Researcher: The target is a DeoR-family transcriptional regulator from Enterobacteriaceae, possibly just one domain, and the binder is a nanobody, numbered sequentially along its chain.

Target: MLTNSAEAIHVLAQSEIKVVSTGGELNKNTLSLQGRITKEIISRYHVDIMVMSCKGLDINSGALDSNEAEAEIKKTMIRQATEVALLVDHSKFDRKAFVQLADFSHINYIITDKSPGAEWIAFCKDNNIQLGVVI

Starting nanobody: QVQLVESGGGLVQAGGSLRLSCAASGFTSVVWRMEWYRQAPGKEREGVAYILSSGHGTRYADSVKGRFTISRDNAKNTVYLQMNSLKPEDTAVYYCNVIAISLRTGLTQYWGQGTQVTVSA

Here is the predicted structure of the unmutated complex.
Amino acid sequence: MLTNSAEAIHVLAQSEIKVVSTGGELNKNTLSLQGRITKEIISRYHVDIMVMSCKGLDINSGALDSNEAEAEIKKTMIRQATEVALLVDHSKFDRKAFVQLADFSHINYIITDKSPGAEWIAFCKDNNIQLGVVI
Amino acid sequence: QVQLVESGGGLVQAGGSLRLSCAASGFTSVVWRMEWYRQAPGKEREGVAYILSSGHGTRYADSVKGRFTISRDNAKNTVYLQMNSLKPEDTAVYYCNVIAISLRTGLTQYWGQGTQVTVSA
Repeated sequence: MLTNSAEAIHVLAQSEIKVVSTGGELNKNTLSLQGRITKEIISRYHVDIMVMSCKGLDINSGALDSNEAEAEIKKTMIRQATEVALLVDHSKFDRKAFVQLADFSHINYIITDKSPGAEWIAFCKDNNIQLGVVI
Repeated sequence: QVQLVESGGGLVQAGGSLRLSCAASGFTSVVWRMEWYRQAPGKEREGVAYILSSGHGTRYADSVKGRFTISRDNAKNTVYLQMNSLKPEDTAVYYCNVIAISLRTGLTQYWGQGTQVTVSA
């Protein structure tokens, strides 16, 4: 797994999951590694899965974020991954945000805490997106 | 509660076949990767094969390529290992390993208890 999440690195340290840090400067508000060095490091790796969040999902606009700098990092991570998973809570569905991260053709999995309704279930099925609900 | 239950191990003559199964239950999220590992007595545990939930991302250890086939049934959350042309050096405890997508950390790993495979000359 390639990640810029400081929490993911710490928690997965005791697992047999191979974790690659993006490196870069820690943003203490997001607990993420960021900056130009982070983008350069990401571009040197190819990984089996990238796991990320976003600020909103819209059927027509895709996965959306509110910060252009974070969006650029996440776009770079998407390019370097074989598969992409979105981790979002239920409040992100049908919510718009400022910057597009990706259209859904780049998304393989959506994991959430509550079922998003029949429209989203049908959309995921029609677009080969595996939807997971963690109770 | 998450449970991994391996089955299908046993004693078999060299050149024979076995099919291992691992049923994963208690998951509400996507089980992204299912794996088989093995450990022979006095040896380190080694990866045998893995398969992704898409069914397209398979990989095999060089020592089992062409003899073993991994497959999965996503509806049952069950992974299979078809072992053909078995050799005495395939004798080991075979472990199921599962990686699920987690909301908190991204990925979570789970291990089964193992099933014994013994290949006699």

What is the site like?

Modeller: It spans a helix bearing E7 and V11, nearby loops, and strands bearing M1, V51, L87, Y109 and I111. Much of it is hydrophobic, with acidic D48, E83 and D113 alongside. All three binder CDR loops make contact. Every structure and binding effect here is inferred by computation, not observed.

Researcher: The first design is L107G in CDR3, where the leucine rests against target M1 and I17. What happens?

Modeller: It is predicted to weaken binding greatly, and the starting nanobody remains the working design. No reliable bound arrangement emerges. Glycine probably leaves a hydrophobic patch uncovered and loosens the loop.

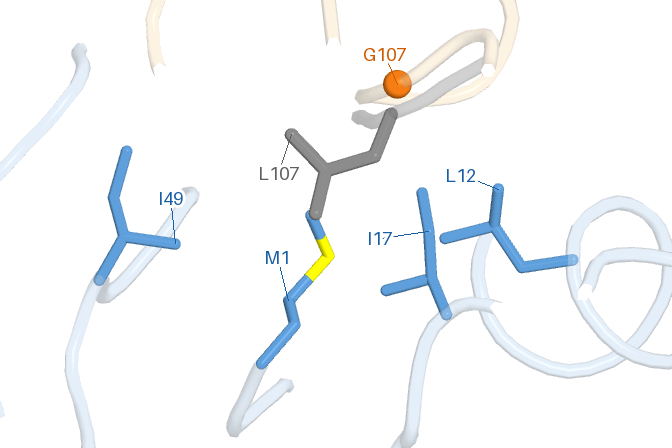
Binder L107G near target M1, L12, I17 and I49, with the old side chain gray, the new one orange and target residues blue. Here and below, any dashes link polar atoms that lie close in one sampled model; a bond that most other predictions lack is treated as absent in the text.

Researcher: What about T105S? That CDR3 threonine touches target V11.

Modeller: Predicted binding is essentially unchanged, so threonine stays. Serine still reaches V11, suggesting the methyl group contributes little.

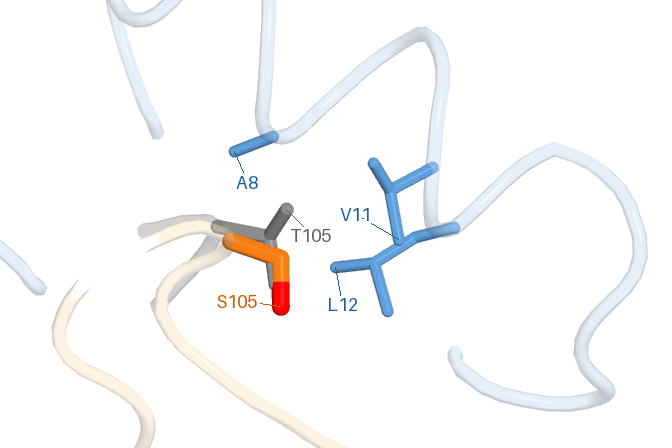
T105S beside target A8, V11 and L12.

Researcher: Next door, G106 only grazes target V51 and L87. How does G106Y fare?

Modeller: This mutation is predicted to strengthen binding and joins the working design. Tyrosine contacts target M1, E7, A8, V11 and V51 and hydrogen-bonds to E7. Binder L107 also reaches V51, and framework W111 gains a hydrogen bond to target E16. The ring likely fills hydrophobic space that glycine left empty, while its hydroxyl suits the polar edge.

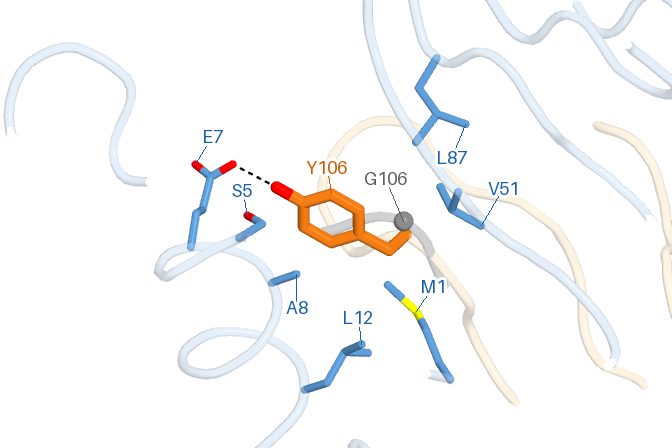
G106Y among target M1, E7, A8, V51 and L87.

Researcher: Now L103E/Q109G, both in CDR3. L103 lies against target L87, I111, T112 and D113, while binder Q109 skims E16 and I17.

Modeller: The pair is predicted to weaken binding and is dropped. E103 sits close to the similarly charged D113, and G109 just brushes I17. Trading hydrophobic contact for repulsion is a plausible cause, though the glycine may contribute.

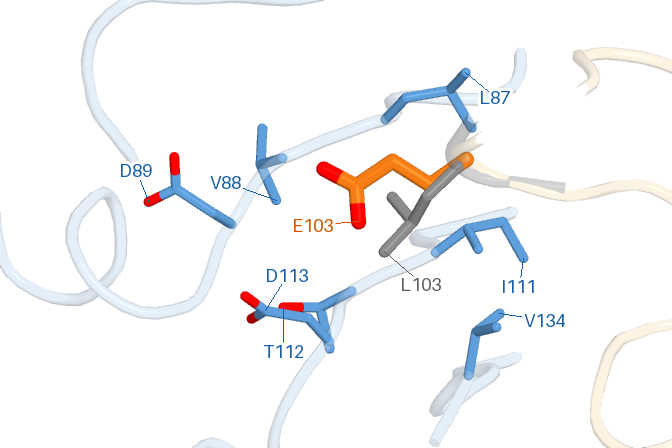
L103E near target L87, I111, T112 and D113.

Researcher: And V30D/Q109G? V30, in CDR1, contacts target Y109, I111 and Q130, and Q109 has the same light contacts.

Modeller: Weaker binding is predicted, so neither is kept. D30 retains I111 and hydrogen-bonds to Q130 but loses Y109. Elsewhere, binder I101, T105 and Y106 lose contacts, while Y106 gains target L12 and binder S54 bonds to Y109. A charge may suit this hydrophobic patch poorly, but Q109G is never tested alone, so the cause stays uncertain.

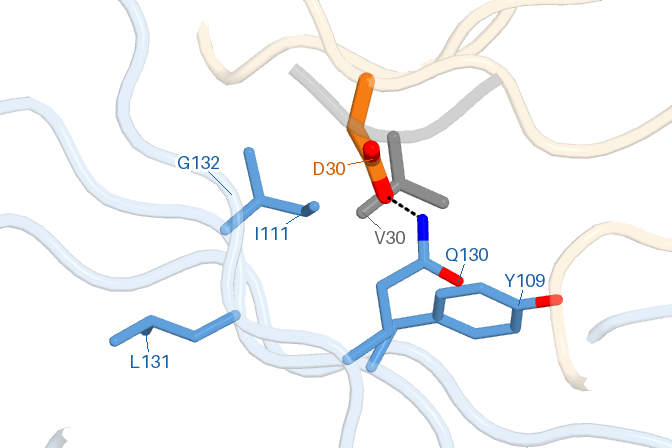
V30D against target Y109, I111 and Q130.

Researcher: In CDR2, S53 hydrogen-bonds to target Y109 and Q130. What does S53F do?

Modeller: It is predicted to leave binding about the same and is not adopted here. Phenylalanine leans on those same residues, so the added surface contact may offset the lost hydrogen bonds.

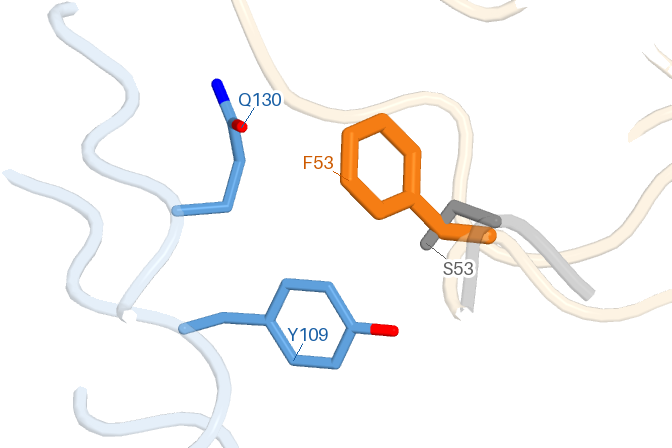
S53F beside target Y109 and Q130.

Researcher: Take Y106N. The tyrosine touches target M1, A8, V11 and V51 and bonds to E7.

Modeller: That is predicted to weaken binding, and tyrosine stays. Asparagine keeps only V51, while the binder's L107 contact with V51 and W111 bond to E16 disappear. It seems too small and polar to fill the space.

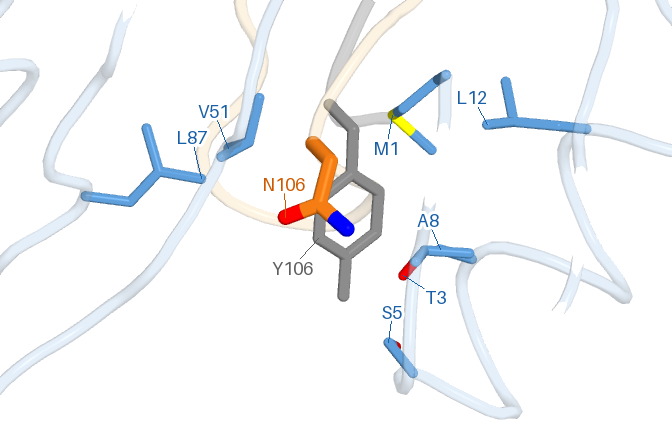
Y106N among target M1, A8, L12, V51 and L87.

Researcher: S102, in CDR3, makes marginal contact with target L87. How about S102N?

Modeller: No appreciable change in binding is predicted, so serine remains. Asparagine only grazes L87 and V134, apparently adding little to the interface.

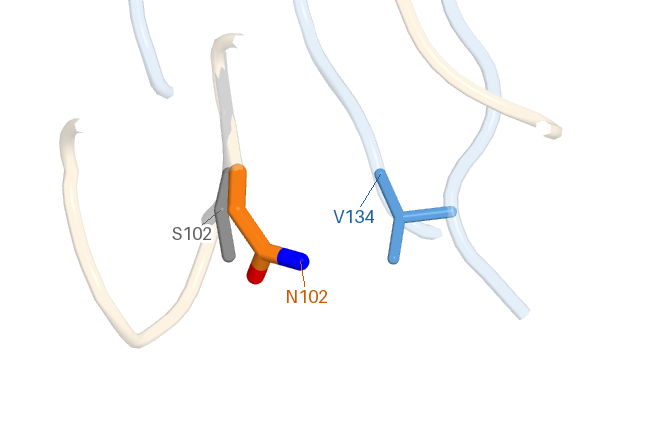
S102N near target V134.

Researcher: What comes of L107R, with the leucine now against target M1, I17 and V51?

Modeller: Binding is predicted to weaken sharply, and the mutation is discarded. As with glycine, the complex cannot be modelled with confidence. Arginine has bulk but brings a charge, so this patch probably needs a side chain that is both sizeable and nonpolar.

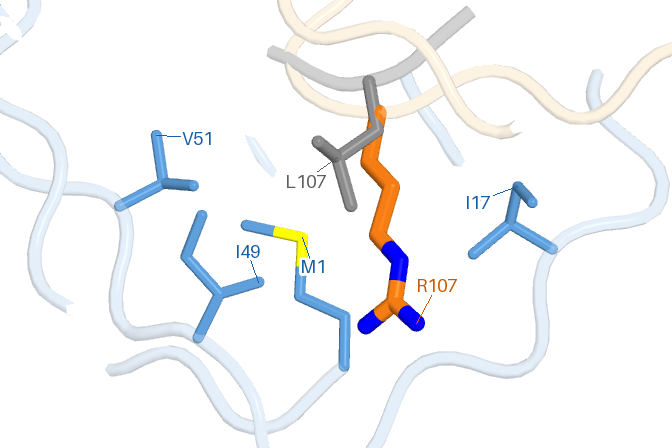
L107R near target M1, I17, I49 and V51.

Researcher: Then Y106E, replacing the ring that contacts target M1, E7, A8, V11 and V51.

Modeller: The prediction is much weaker binding, so tyrosine is retained. Glutamate touches M1 and V51 but loses the helix contacts and the E7 hydrogen bond, and binder L107 leaves V51. A negative charge in hydrophobic surroundings near E7 could explain why it fares worse than asparagine.

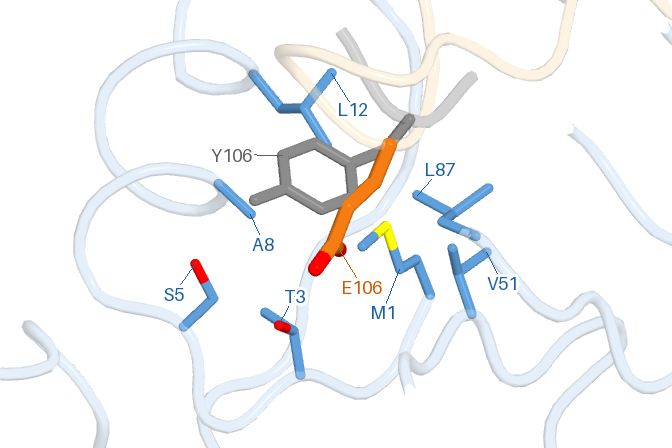
Y106E among target M1, A8, L12, V51 and L87.

Researcher: What about V30F, where valine meets target Y109, I111 and Q130?

Modeller: It is predicted to strengthen binding and enters the working design alongside Y106. Phenylalanine keeps those contacts and extends to G132. Binder T28 and L103 gain target I135 and V134 respectively, although I101 loses A85 and Y109, and S53 loses its Y109 bond. The larger nonpolar side chain likely covers these strands more fully.

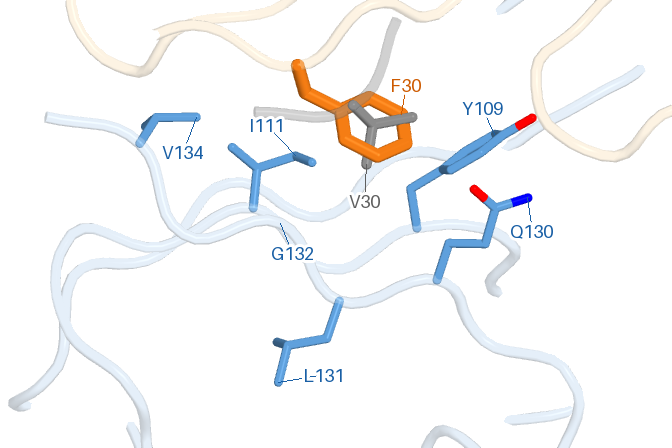
V30F against target Y109, I111, Q130 and G132.

Researcher: Binder T105 now only brushes target V11 and L12. What does T105Y give?

Modeller: Predicted binding hardly moves, and threonine stays. Tyrosine rests on V11, as serine did, so this looks like a tolerant edge position.

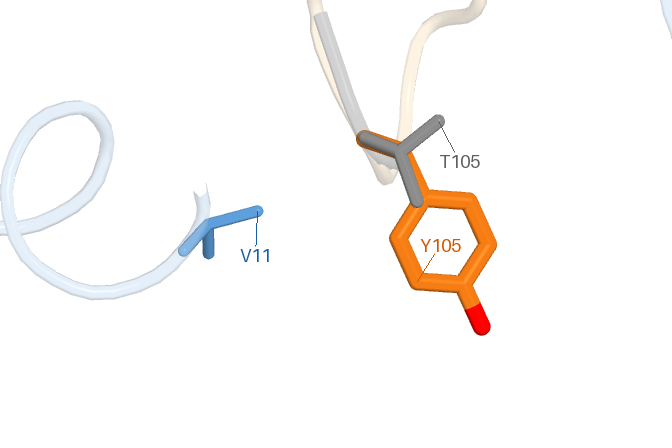
T105Y beside target V11.

Researcher: Next is S54N/Q109L. S54, in CDR2, hydrogen-bonds to target E83 and has a backbone bond with Y109; binder Q109 skims E16 and I17.

Modeller: Together they are predicted to have no real effect on binding and are left out. N54 bonds to E83 and Y109, with a backbone bond to Q130, and L109 lies against E16. These may simply be equivalent contacts, though opposing effects could also cancel.

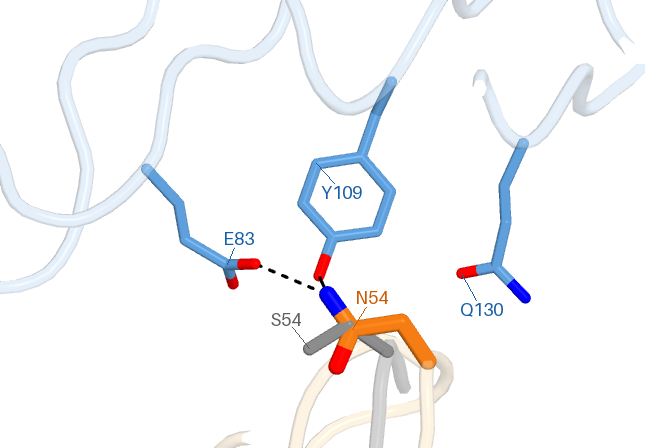
S54N near target E83, Y109 and Q130.

Researcher: And L52S/S53F in CDR2? L52 sits against target E83, while S53 touches Y109 and hydrogen-bonds to Q130.

Modeller: This pair is predicted to strengthen binding, and both join the working design. S52 hydrogen-bonds to E83, and F53 lies against Y109 and Q130. Binder S54 gains a bond to Y109 and H56 reaches E83, while F30 loses Q130. A hydroxyl plausibly suits the carboxylate better than leucine does. However, L52S is never tested alone, and the neutral S53F result predates F30, so neither can take sole credit.

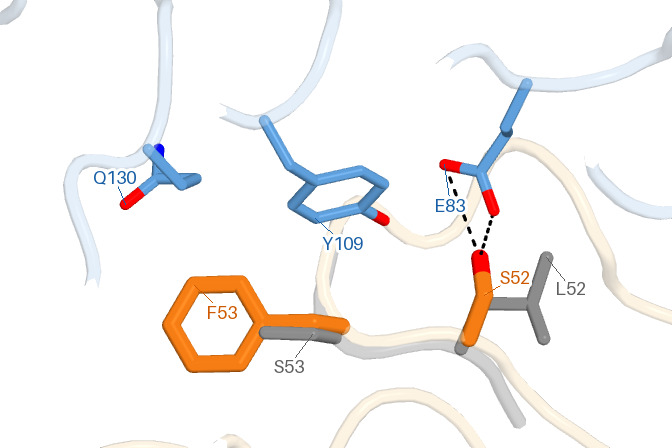
L52S/S53F beside target E83, Y109 and Q130.

Researcher: What about S54N alone, with the serine now bonded to both target E83 and Y109?

Modeller: Binding is predicted to stay level, so serine remains. Asparagine preserves those bonds and adds surface contact with Y109, and binder F30 regains Q130. Either small polar residue seems to serve.

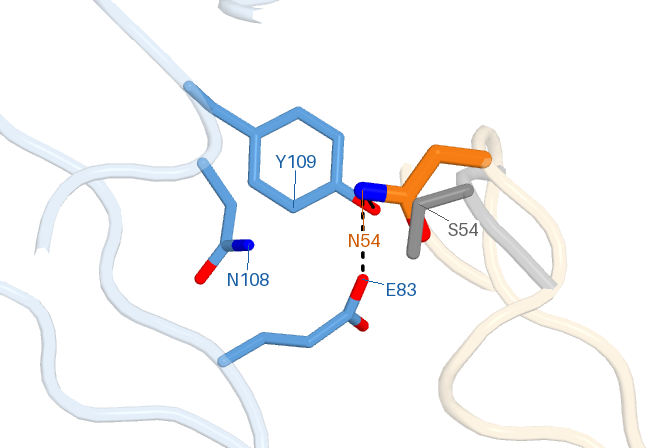
S54N near target E83, N108 and Y109.

Researcher: Consider T28N/S52K. T28, in CDR1, grazes target V134 and I135, and S52 hydrogen-bonds to E83.

Modeller: The combination is predicted to weaken binding and is not kept. N28 remains peripheral, K52 forms a salt bridge with E83, and binder Y106 picks up target M1. But binder S54 loses its hydrogen bonds to E83 and Y109. The long lysine may disrupt more than its salt bridge repays, though T28N cannot be excluded.

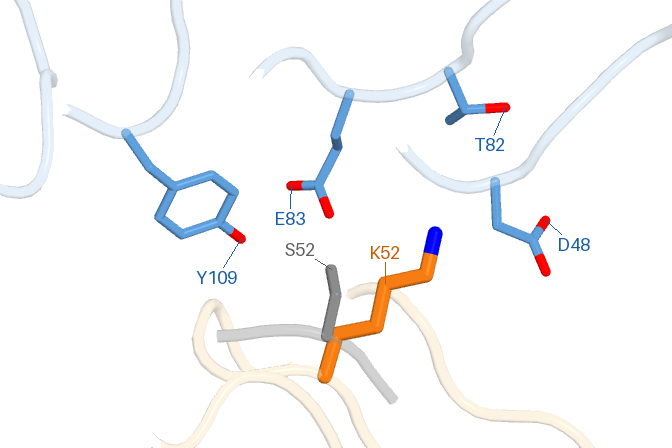
S52K near target D48, T82, E83 and Y109.

Researcher: Which design is best overall?

Modeller: The one carrying V30F/L52S/S53F/G106Y. It is predicted to bind far more strongly than the starting nanobody, with a confidently modelled interface.

Final nanobody: QVQLVESGGGLVQAGGSLRLSCAASGFTSFVWRMEWYRQAPGKEREGVAYISFSGHGTRYADSVKGRFTISRDNAKNTVYLQMNSLKPEDTAVYYCNVIAISLRTYLTQYWGQGTQVTVSA

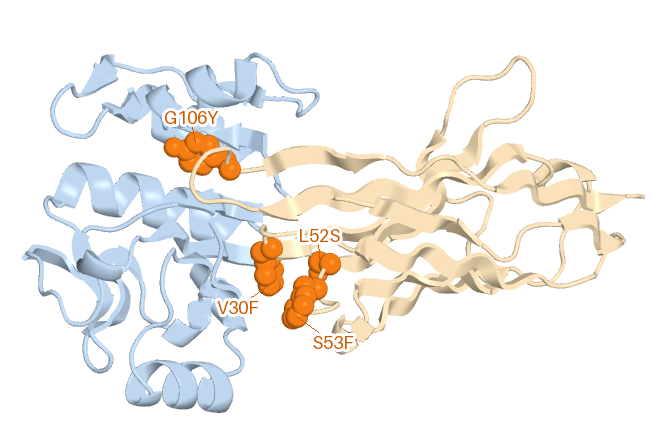
The final complex, with the target pale blue, the binder pale orange and side chains that differ from the start as orange spheres.

Researcher: So what does this target want from a binder?

Modeller: The predictions favor large, uncharged side chains over its hydrophobic patches. Binder position 107 suits leucine against target M1 and I17, and 106 suits tyrosine, which covers A8, V11 and L87 while bonding to E7. Position 30 suits phenylalanine over Y109 and I111, and L103 covers the surface around L87 and I111.

Around target E83, they favor small hydrogen-bonding residues, with serine at 52, accompanied by F53, and serine or asparagine at 54. Binder W32 also bonds to E83 and contacts I49 and Y109, and R33 forms a salt bridge with D48, though neither is varied. Positions 102 and 105 tolerate the substitutions tried.

The predictions argue against glycine or arginine at 107 and against glycine, asparagine or glutamate at 106. Less certainly, since the evidence comes from paired mutations, they disfavor acidic residues at 30 and 103, and lysine at 52 despite its complementary charge.